Ranking nanobody variants against restriction endonuclease subunit S

The target, restriction endonuclease subunit S: MGELALKSEAGWSPQCENTPRSGDQWGVLKISAVTWGEYQPEENKALPAHLSPREEFEVKENDFLISRANTAELVARSVVVPEKTPGNLMLSDKIIRFEFSSLVSAHYISLVNNSIFSREYYKEVAGGTSSSMKNVSRNQVSELLIGLPGYNEQLKIVKNIAKYIQICEVLTSQIKSAQQTQLHLADALTDAAIN

The starting nanobody: EVQLVESGGGLVQPGGSLRLSCAASGFKYGIRNMSWVRQAPGKGLEWVATIFESYGVIDYVDSVKGRFTISRDNAKKSLYLQMNSLRAEDTAVYYCAKYPFIPGPGNSYYRGQGTLVTVSS

Predicted starting complex, target first:
Amino acid sequence: MGELALKSEAGWSPQCENTPRSGDQWGVLKISAVTWGEYQPEENKALPAHLSPREEFEVKENDFLISRANTAELVARSVVVPEKTPGNLMLSDKIIRFEFSSLVSAHYISLVNNSIFSREYYKEVAGGTSSSMKNVSRNQVSELLIGLPGYNEQLKIVKNIAKYIQICEVLTSQIKSAQQTQLHLADALTDAAIN
Amino acid sequence: EVQLVESGGGLVQPGGSLRLSCAASGFKYGIRNMSWVRQAPGKGLEWVATIFESYGVIDYVDSVKGRFTISRDNAKKSLYLQMNSLRAEDTAVYYCAKYPFIPGPGNSYYRGQGTLVTVSS
Repeated sequence: MGELALKSEAGWSPQCENTPRSGDQWGVLKISAVTWGEYQPEENKALPAHLSPREEFEVKENDFLISRANTAELVARSVVVPEKTPGNLMLSDKIIRFEFSSLVSAHYISLVNNSIFSREYYKEVAGGTSSSMKNVSRNQVSELLIGLPGYNEQLKIVKNIAKYIQICEVLTSQIKSAQQTQLHLADALTDAAIN
Repeated sequence: EVQLVESGGGLVQPGGSLRLSCAASGFKYGIRNMSWVRQAPGKGLEWVATIFESYGVIDYVDSVKGRFTISRDNAKKSLYLQMNSLRAEDTAVYYCAKYPFIPGPGNSYYRGQGTLVTVSS
């Protein structure tokens, strides 16, 4: 991953309010903003009015964001910031931004980074003194091995994988519905046998 | 309280058009990654279209490519399906749905109640 990046940086974590920003306030992202595969700008803490924002850490469209602290299962998950994202949001010191060369799709890297192969790598290298909170360094994230096909092939891979995930989720929802019908039938048969 | 409410279904002749809407409410997070699925009478659910902005993807099942267009308005928290050149085999209940890429707290499966589209002469 690091050999594909032009630069990387973590943000800052001043003492903030416990509530999200509103209006024209600035906010600092929580790690929950980047944990679940989709950028969640609502997951922030408002910067107090007496502090000036550090605009060099402002989150921008197409930023690749990765958390460096979480549980073993969730550490180093990533998102790509979409178009028309809310302004006035800054990286925390728990969130790393990567800037990639024009030969690299941030969406492709995020897909690979969130894959089972990468999850096993992060579980192996993650450190920490707590069983509930693990950390990865920027060097450990940068050392993830990523196969890099040509740019057009990266885009094709992203489209195909995203499509198959949706088809699999539709099929999964059908299986869950059938299992609930079986449970309801089992409950009715049990009630009839008891009564 | 999370809700997805579809509308815009109805009876239309073959070759006609309909625009389906899905109003989303109660989502703590945005509706950037959404799908349309459909269920024809006596059939299982079929994936129709996905807008998956987290990965820069918009795609369709082959049978509707070139005829259907998925779109969204995040400010209005609305998802749309423009359906053109409708055919009898498009007759189904249409659902908008959120199938999370990574399920977790506040990021679960959601599907609306559906809106019926009937394509008949």

The site on the target combines a loop, running from T35 to E43 and rich in glutamate, with a helical face from V158 to Q174. Residues are numbered sequentially along each chain, not by an antibody scheme. All structures and binding effects described here are computed rather than measured.

Trial 1 puts G104D into the nanobody's CDR3, and predicted binding is weaker than at the start. Aspartate adds charge and restricts a flexible backbone, but neither design can be placed reliably on the target, so no contacts explain the result.

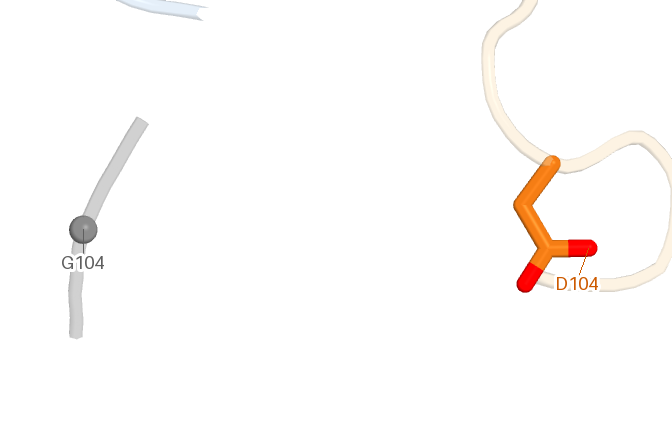
G104D has no target residue near enough to draw; in the close-ups, old side chains are gray, new ones orange and target residues blue. Each close-up shows one of several predicted models, with close polar atoms joined by dashes; some don't hold up in repeat predictions, and the text doesn't count them.

Trial 2 makes Y55H in CDR2, which also weakens predicted binding. Histidine offers a smaller, more polar ring, but with the binding geometry still uncertain, the cause is open. The start remains the best design so far.

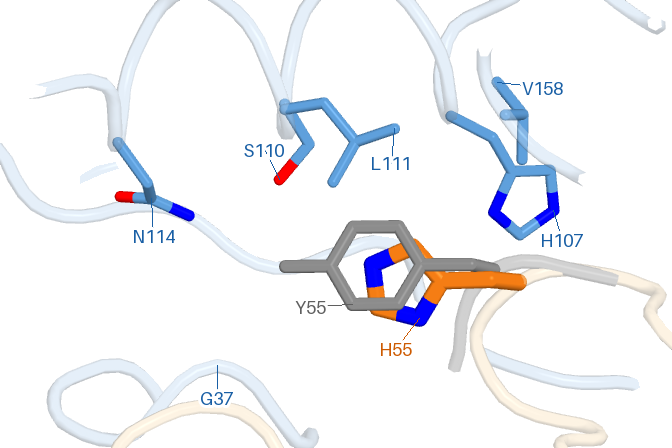
Y55H is shown with target residues including G37, H107, L111 and V158.

In trial 3, Y29S in CDR1 gives stronger predicted binding. The nanobody now takes a well-defined position, with S29 just grazing the target's E42. Since serine contributes so little contact, the gain may come from removing a ring that crowds the target loop. Y29S is carried forward.

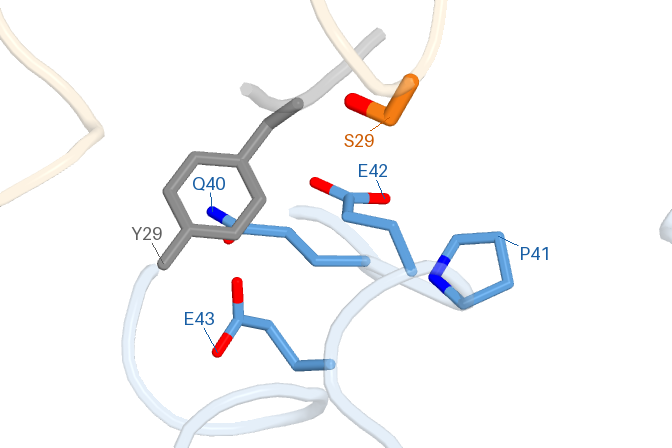
Y29S is shown beside target residues Q40, P41, E42 and E43.

Trial 4 tests T50V in CDR2, and predicted binding weakens. T50 rests against the target's Q166, whereas the valine variant has no dependable placement. The two side chains are similar in size, which suggests that the hydroxyl matters beside this polar glutamine. T50 stays.

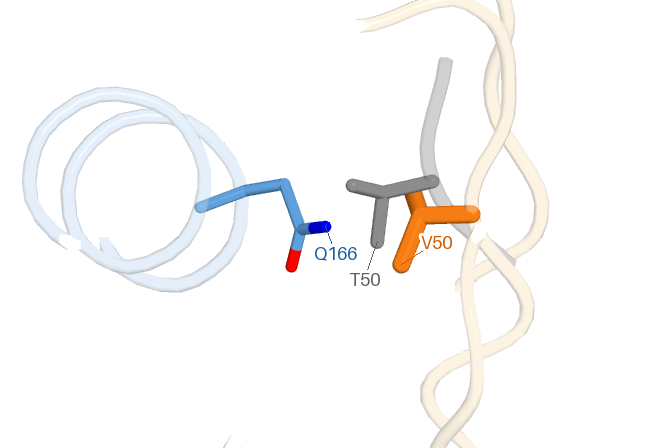
T50V is shown with the target's Q166.

With V57E in CDR2, trial 5 yields weaker predicted binding. V57 lies against V158, K159 and A162 of the target helix, and with glutamate the complex becomes uncertain. Despite the nearby lysine, a charge probably suits this largely nonpolar patch poorly, and valine is retained.

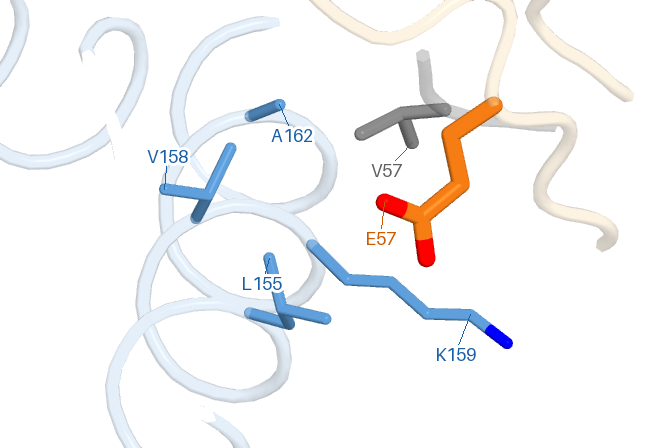
V57E is overlaid near target residues L155, V158, K159 and A162.

Trial 6 introduces P105G in CDR3, and predicted binding is much weaker. Proline packs against the target's W36, while the glycine variant finds no clear binding position. Glycine likely costs both that ring contact and the stiffness that shapes CDR3, so the mutation is dropped.

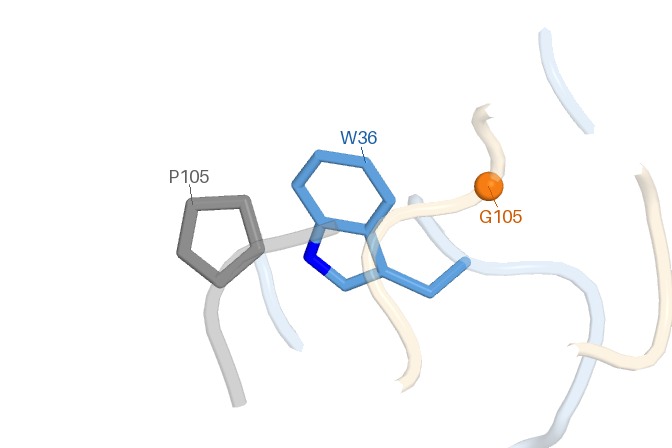
P105G is overlaid beside the target's W36.

Trial 7 makes Y99I in CDR3, and predicted binding strengthens. Tyrosine contacts the target's E169 and V170; isoleucine lies against Q166 and E169 and makes a backbone hydrogen bond to Q166. The nanobody's Y55 also gains a hydrogen bond to the backbone of target G37. The compact, branched side chain may let the loop settle closer to the helix. Y99I joins Y29S in the best design so far.

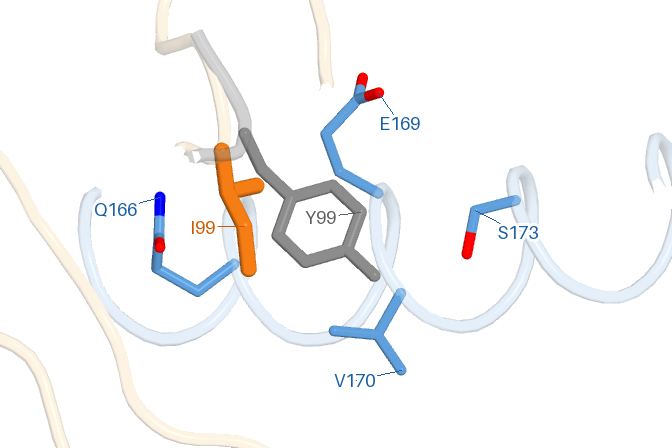
Y99I is shown with target residues Q166, E169, V170 and S173.

In trial 8, F101L in CDR3 leaves predicted binding about the same. Phenylalanine reaches the target's L111, A162 and I165. Leucine keeps only I165, while the nanobody's V57 picks up target V158. A smaller hydrophobic residue seems sufficient here, but it brings no advantage and is not kept.

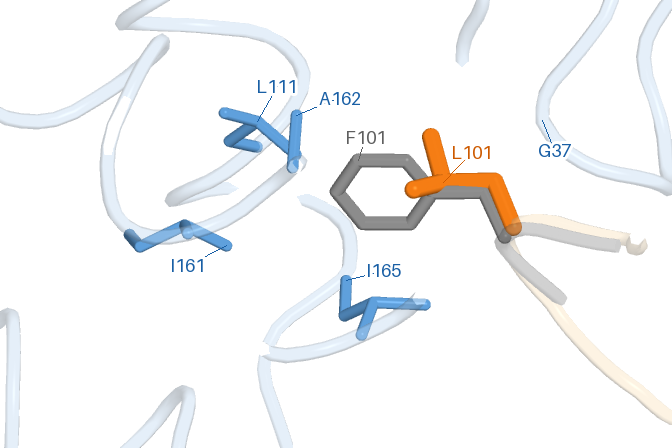
F101L is shown among target residues including L111, A162 and I165.

Trial 9 tries G104E in CDR3, giving much weaker predicted binding. Either residue only brushes the target's W36, but other contacts shift. The nanobody's K28 and L45 lose target E42 and V170, respectively, and its Y55 trades the hydrogen bond to G37 for packing against L111. Both acidic replacements fare poorly, perhaps because CDR3 needs glycine's flexibility or because the acidic target loop repels them. G104 stays.

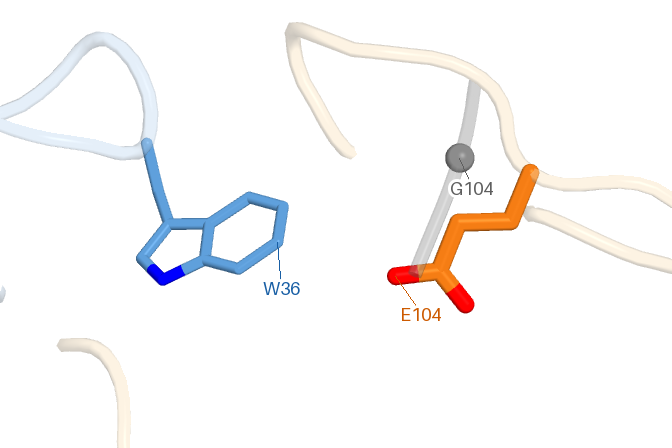
G104E is overlaid next to the target's W36.

Trial 10 reverses a CDR1 charge with K28E, and predicted binding is essentially unchanged. Both residues touch the target's E42, although glutamate brings like charges together. A new contact between the nanobody's V57 and target V158 may offset the repulsion, or water may screen it. Lysine is retained.

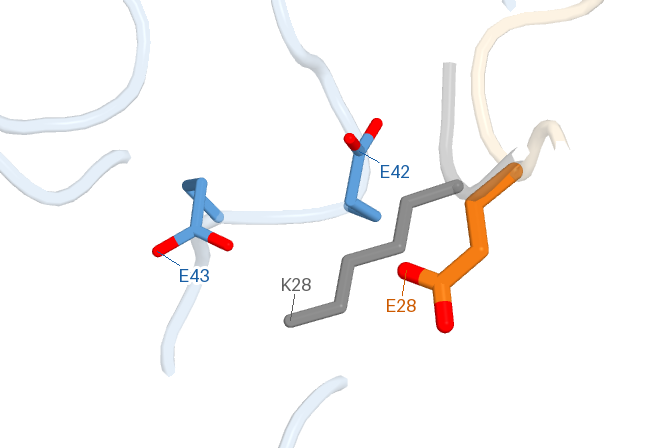
K28E is shown with target residues E42 and E43.

In trial 11, P103M in CDR3 makes predicted binding weaker. Proline lightly touches the target's W36 and E169, while methionine holds no consistent contact. The nanobody's Y55 and V57 gain packing against target L111 and V158, yet this does not compensate. Proline, which stays, may serve mainly to shape the loop.

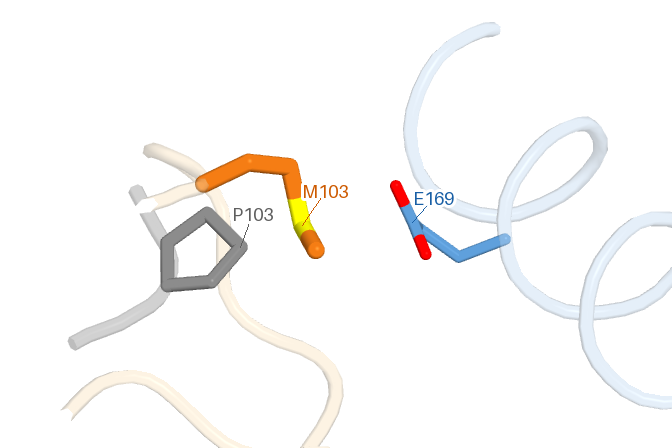
P103M is shown near the target's E169.

Trial 12 shortens a CDR1 side chain with N33S, and predicted binding holds steady. Serine keeps asparagine's hydrogen bond to the target's E38 but loses its packing there, suggesting that the packing adds little. The mutation is not adopted.

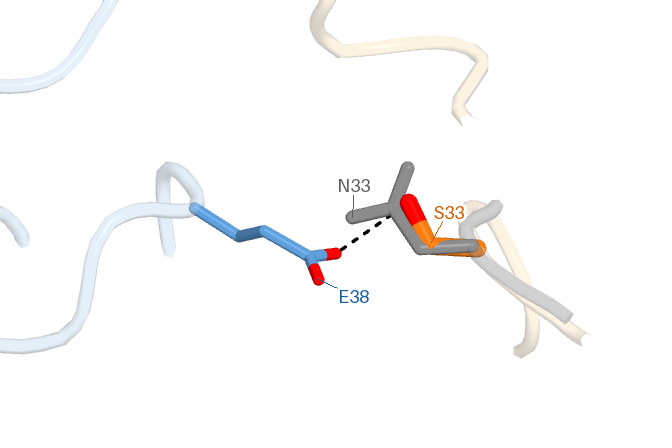
N33S is shown with the target's E38.

Trial 13 places N107D in CDR3, and predicted binding becomes far weaker. N107 lies against the target's W36 and hydrogen-bonds to its backbone; the aspartate variant cannot be positioned with confidence. Aspartate lacks the amide's hydrogen-bond donor and brings negative charge to an acidic loop, either of which could explain the loss. N107 remains.

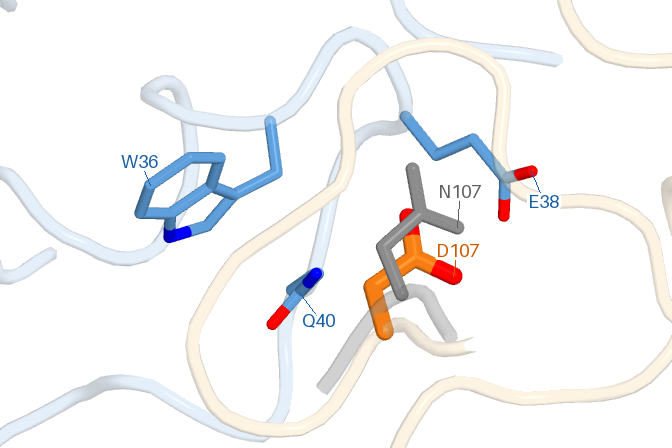
N107D is overlaid by target residues W36, E38 and Q40.

With F52L in CDR2, trial 14 yields stronger predicted binding. Phenylalanine touches only the target's A162, whereas leucine also reaches Q166. The nanobody's K28 gains packing against target Q40 and E43 and a salt bridge to E43, while its N33, L45 and W47 lose packing against E38, V170 and Q166, respectively. Leucine may fit the helix more closely and let the interface readjust. F52L is carried forward.

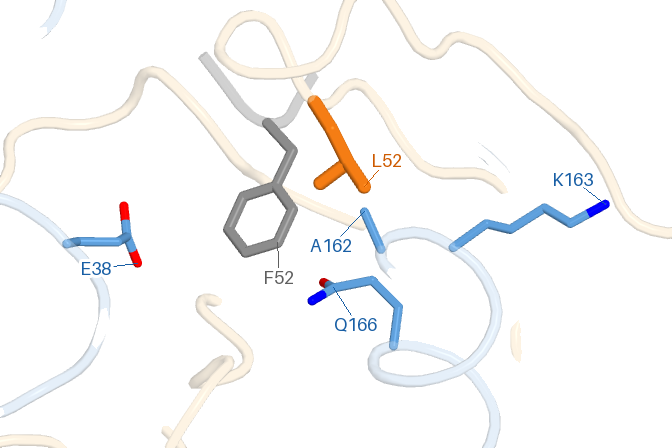
F52L is shown with target residues E38, A162, K163 and Q166.

Trial 15 swaps isomers with I99L in CDR3, and predicted binding is much weaker. Leucine still touches the target's Q166 and E169 but loses the backbone hydrogen bond to Q166. The nanobody's K28 loses target Q40 and E43, salt bridge included, though its S29 gains P41 and its P100 gains E169. Isoleucine's branching next to the backbone may hold a conformation that leucine and tyrosine do not. I99 stays.

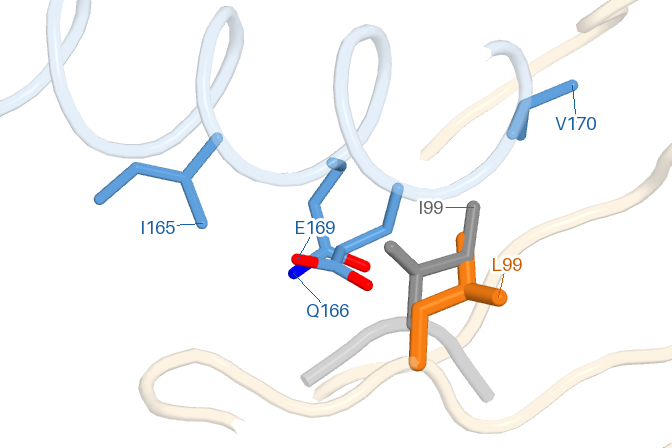
I99L is shown with target residues I165, Q166, E169 and V170.

The best design overall carries Y29S/F52L/Y99I, and its predicted binding is much stronger than that of the start, with a confidently modelled interface.

Its sequence is: EVQLVESGGGLVQPGGSLRLSCAASGFKSGIRNMSWVRQAPGKGLEWVATILESYGVIDYVDSVKGRFTISRDNAKKSLYLQMNSLRAEDTAVYYCAKIPFIPGPGNSYYRGQGTLVTVSS

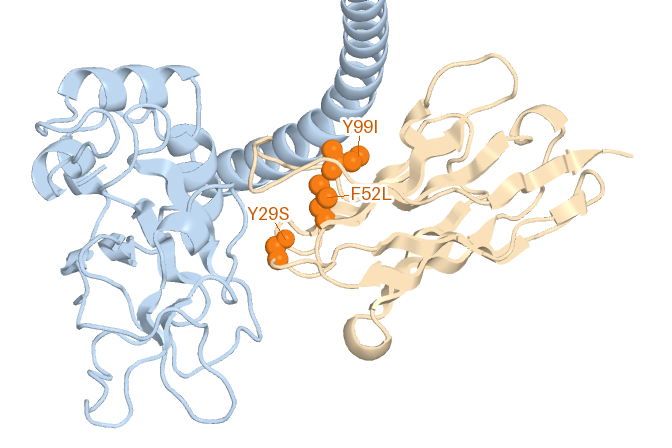
The final complex shows the target in pale blue and the nanobody in pale orange, with the mutated side chains as orange spheres.

Along the target helix, the predictions favor compact hydrophobic side chains of a particular shape: the nanobody's L52 against A162 and Q166, V57 beside K159, and I99 with its backbone bonded to Q166. Binder position 101 accepts phenylalanine or leucine against I165, while position 50 prefers threonine to valine and position 55 tyrosine to histidine.

At the acidic target loop, they favor a small residue at binder position 29, a hydrogen-bonding partner for E38 at 33, and P105 and N107 against W36. The final model also has salt bridges from the nanobody's K28, D59 and K98 to target E43, K163 and E38, respectively, though no trial isolates their value. The predictions argue against acidic residues at binder positions 57, 104 and 107, and for keeping the P103, G104 and P105 stretch of CDR3 intact.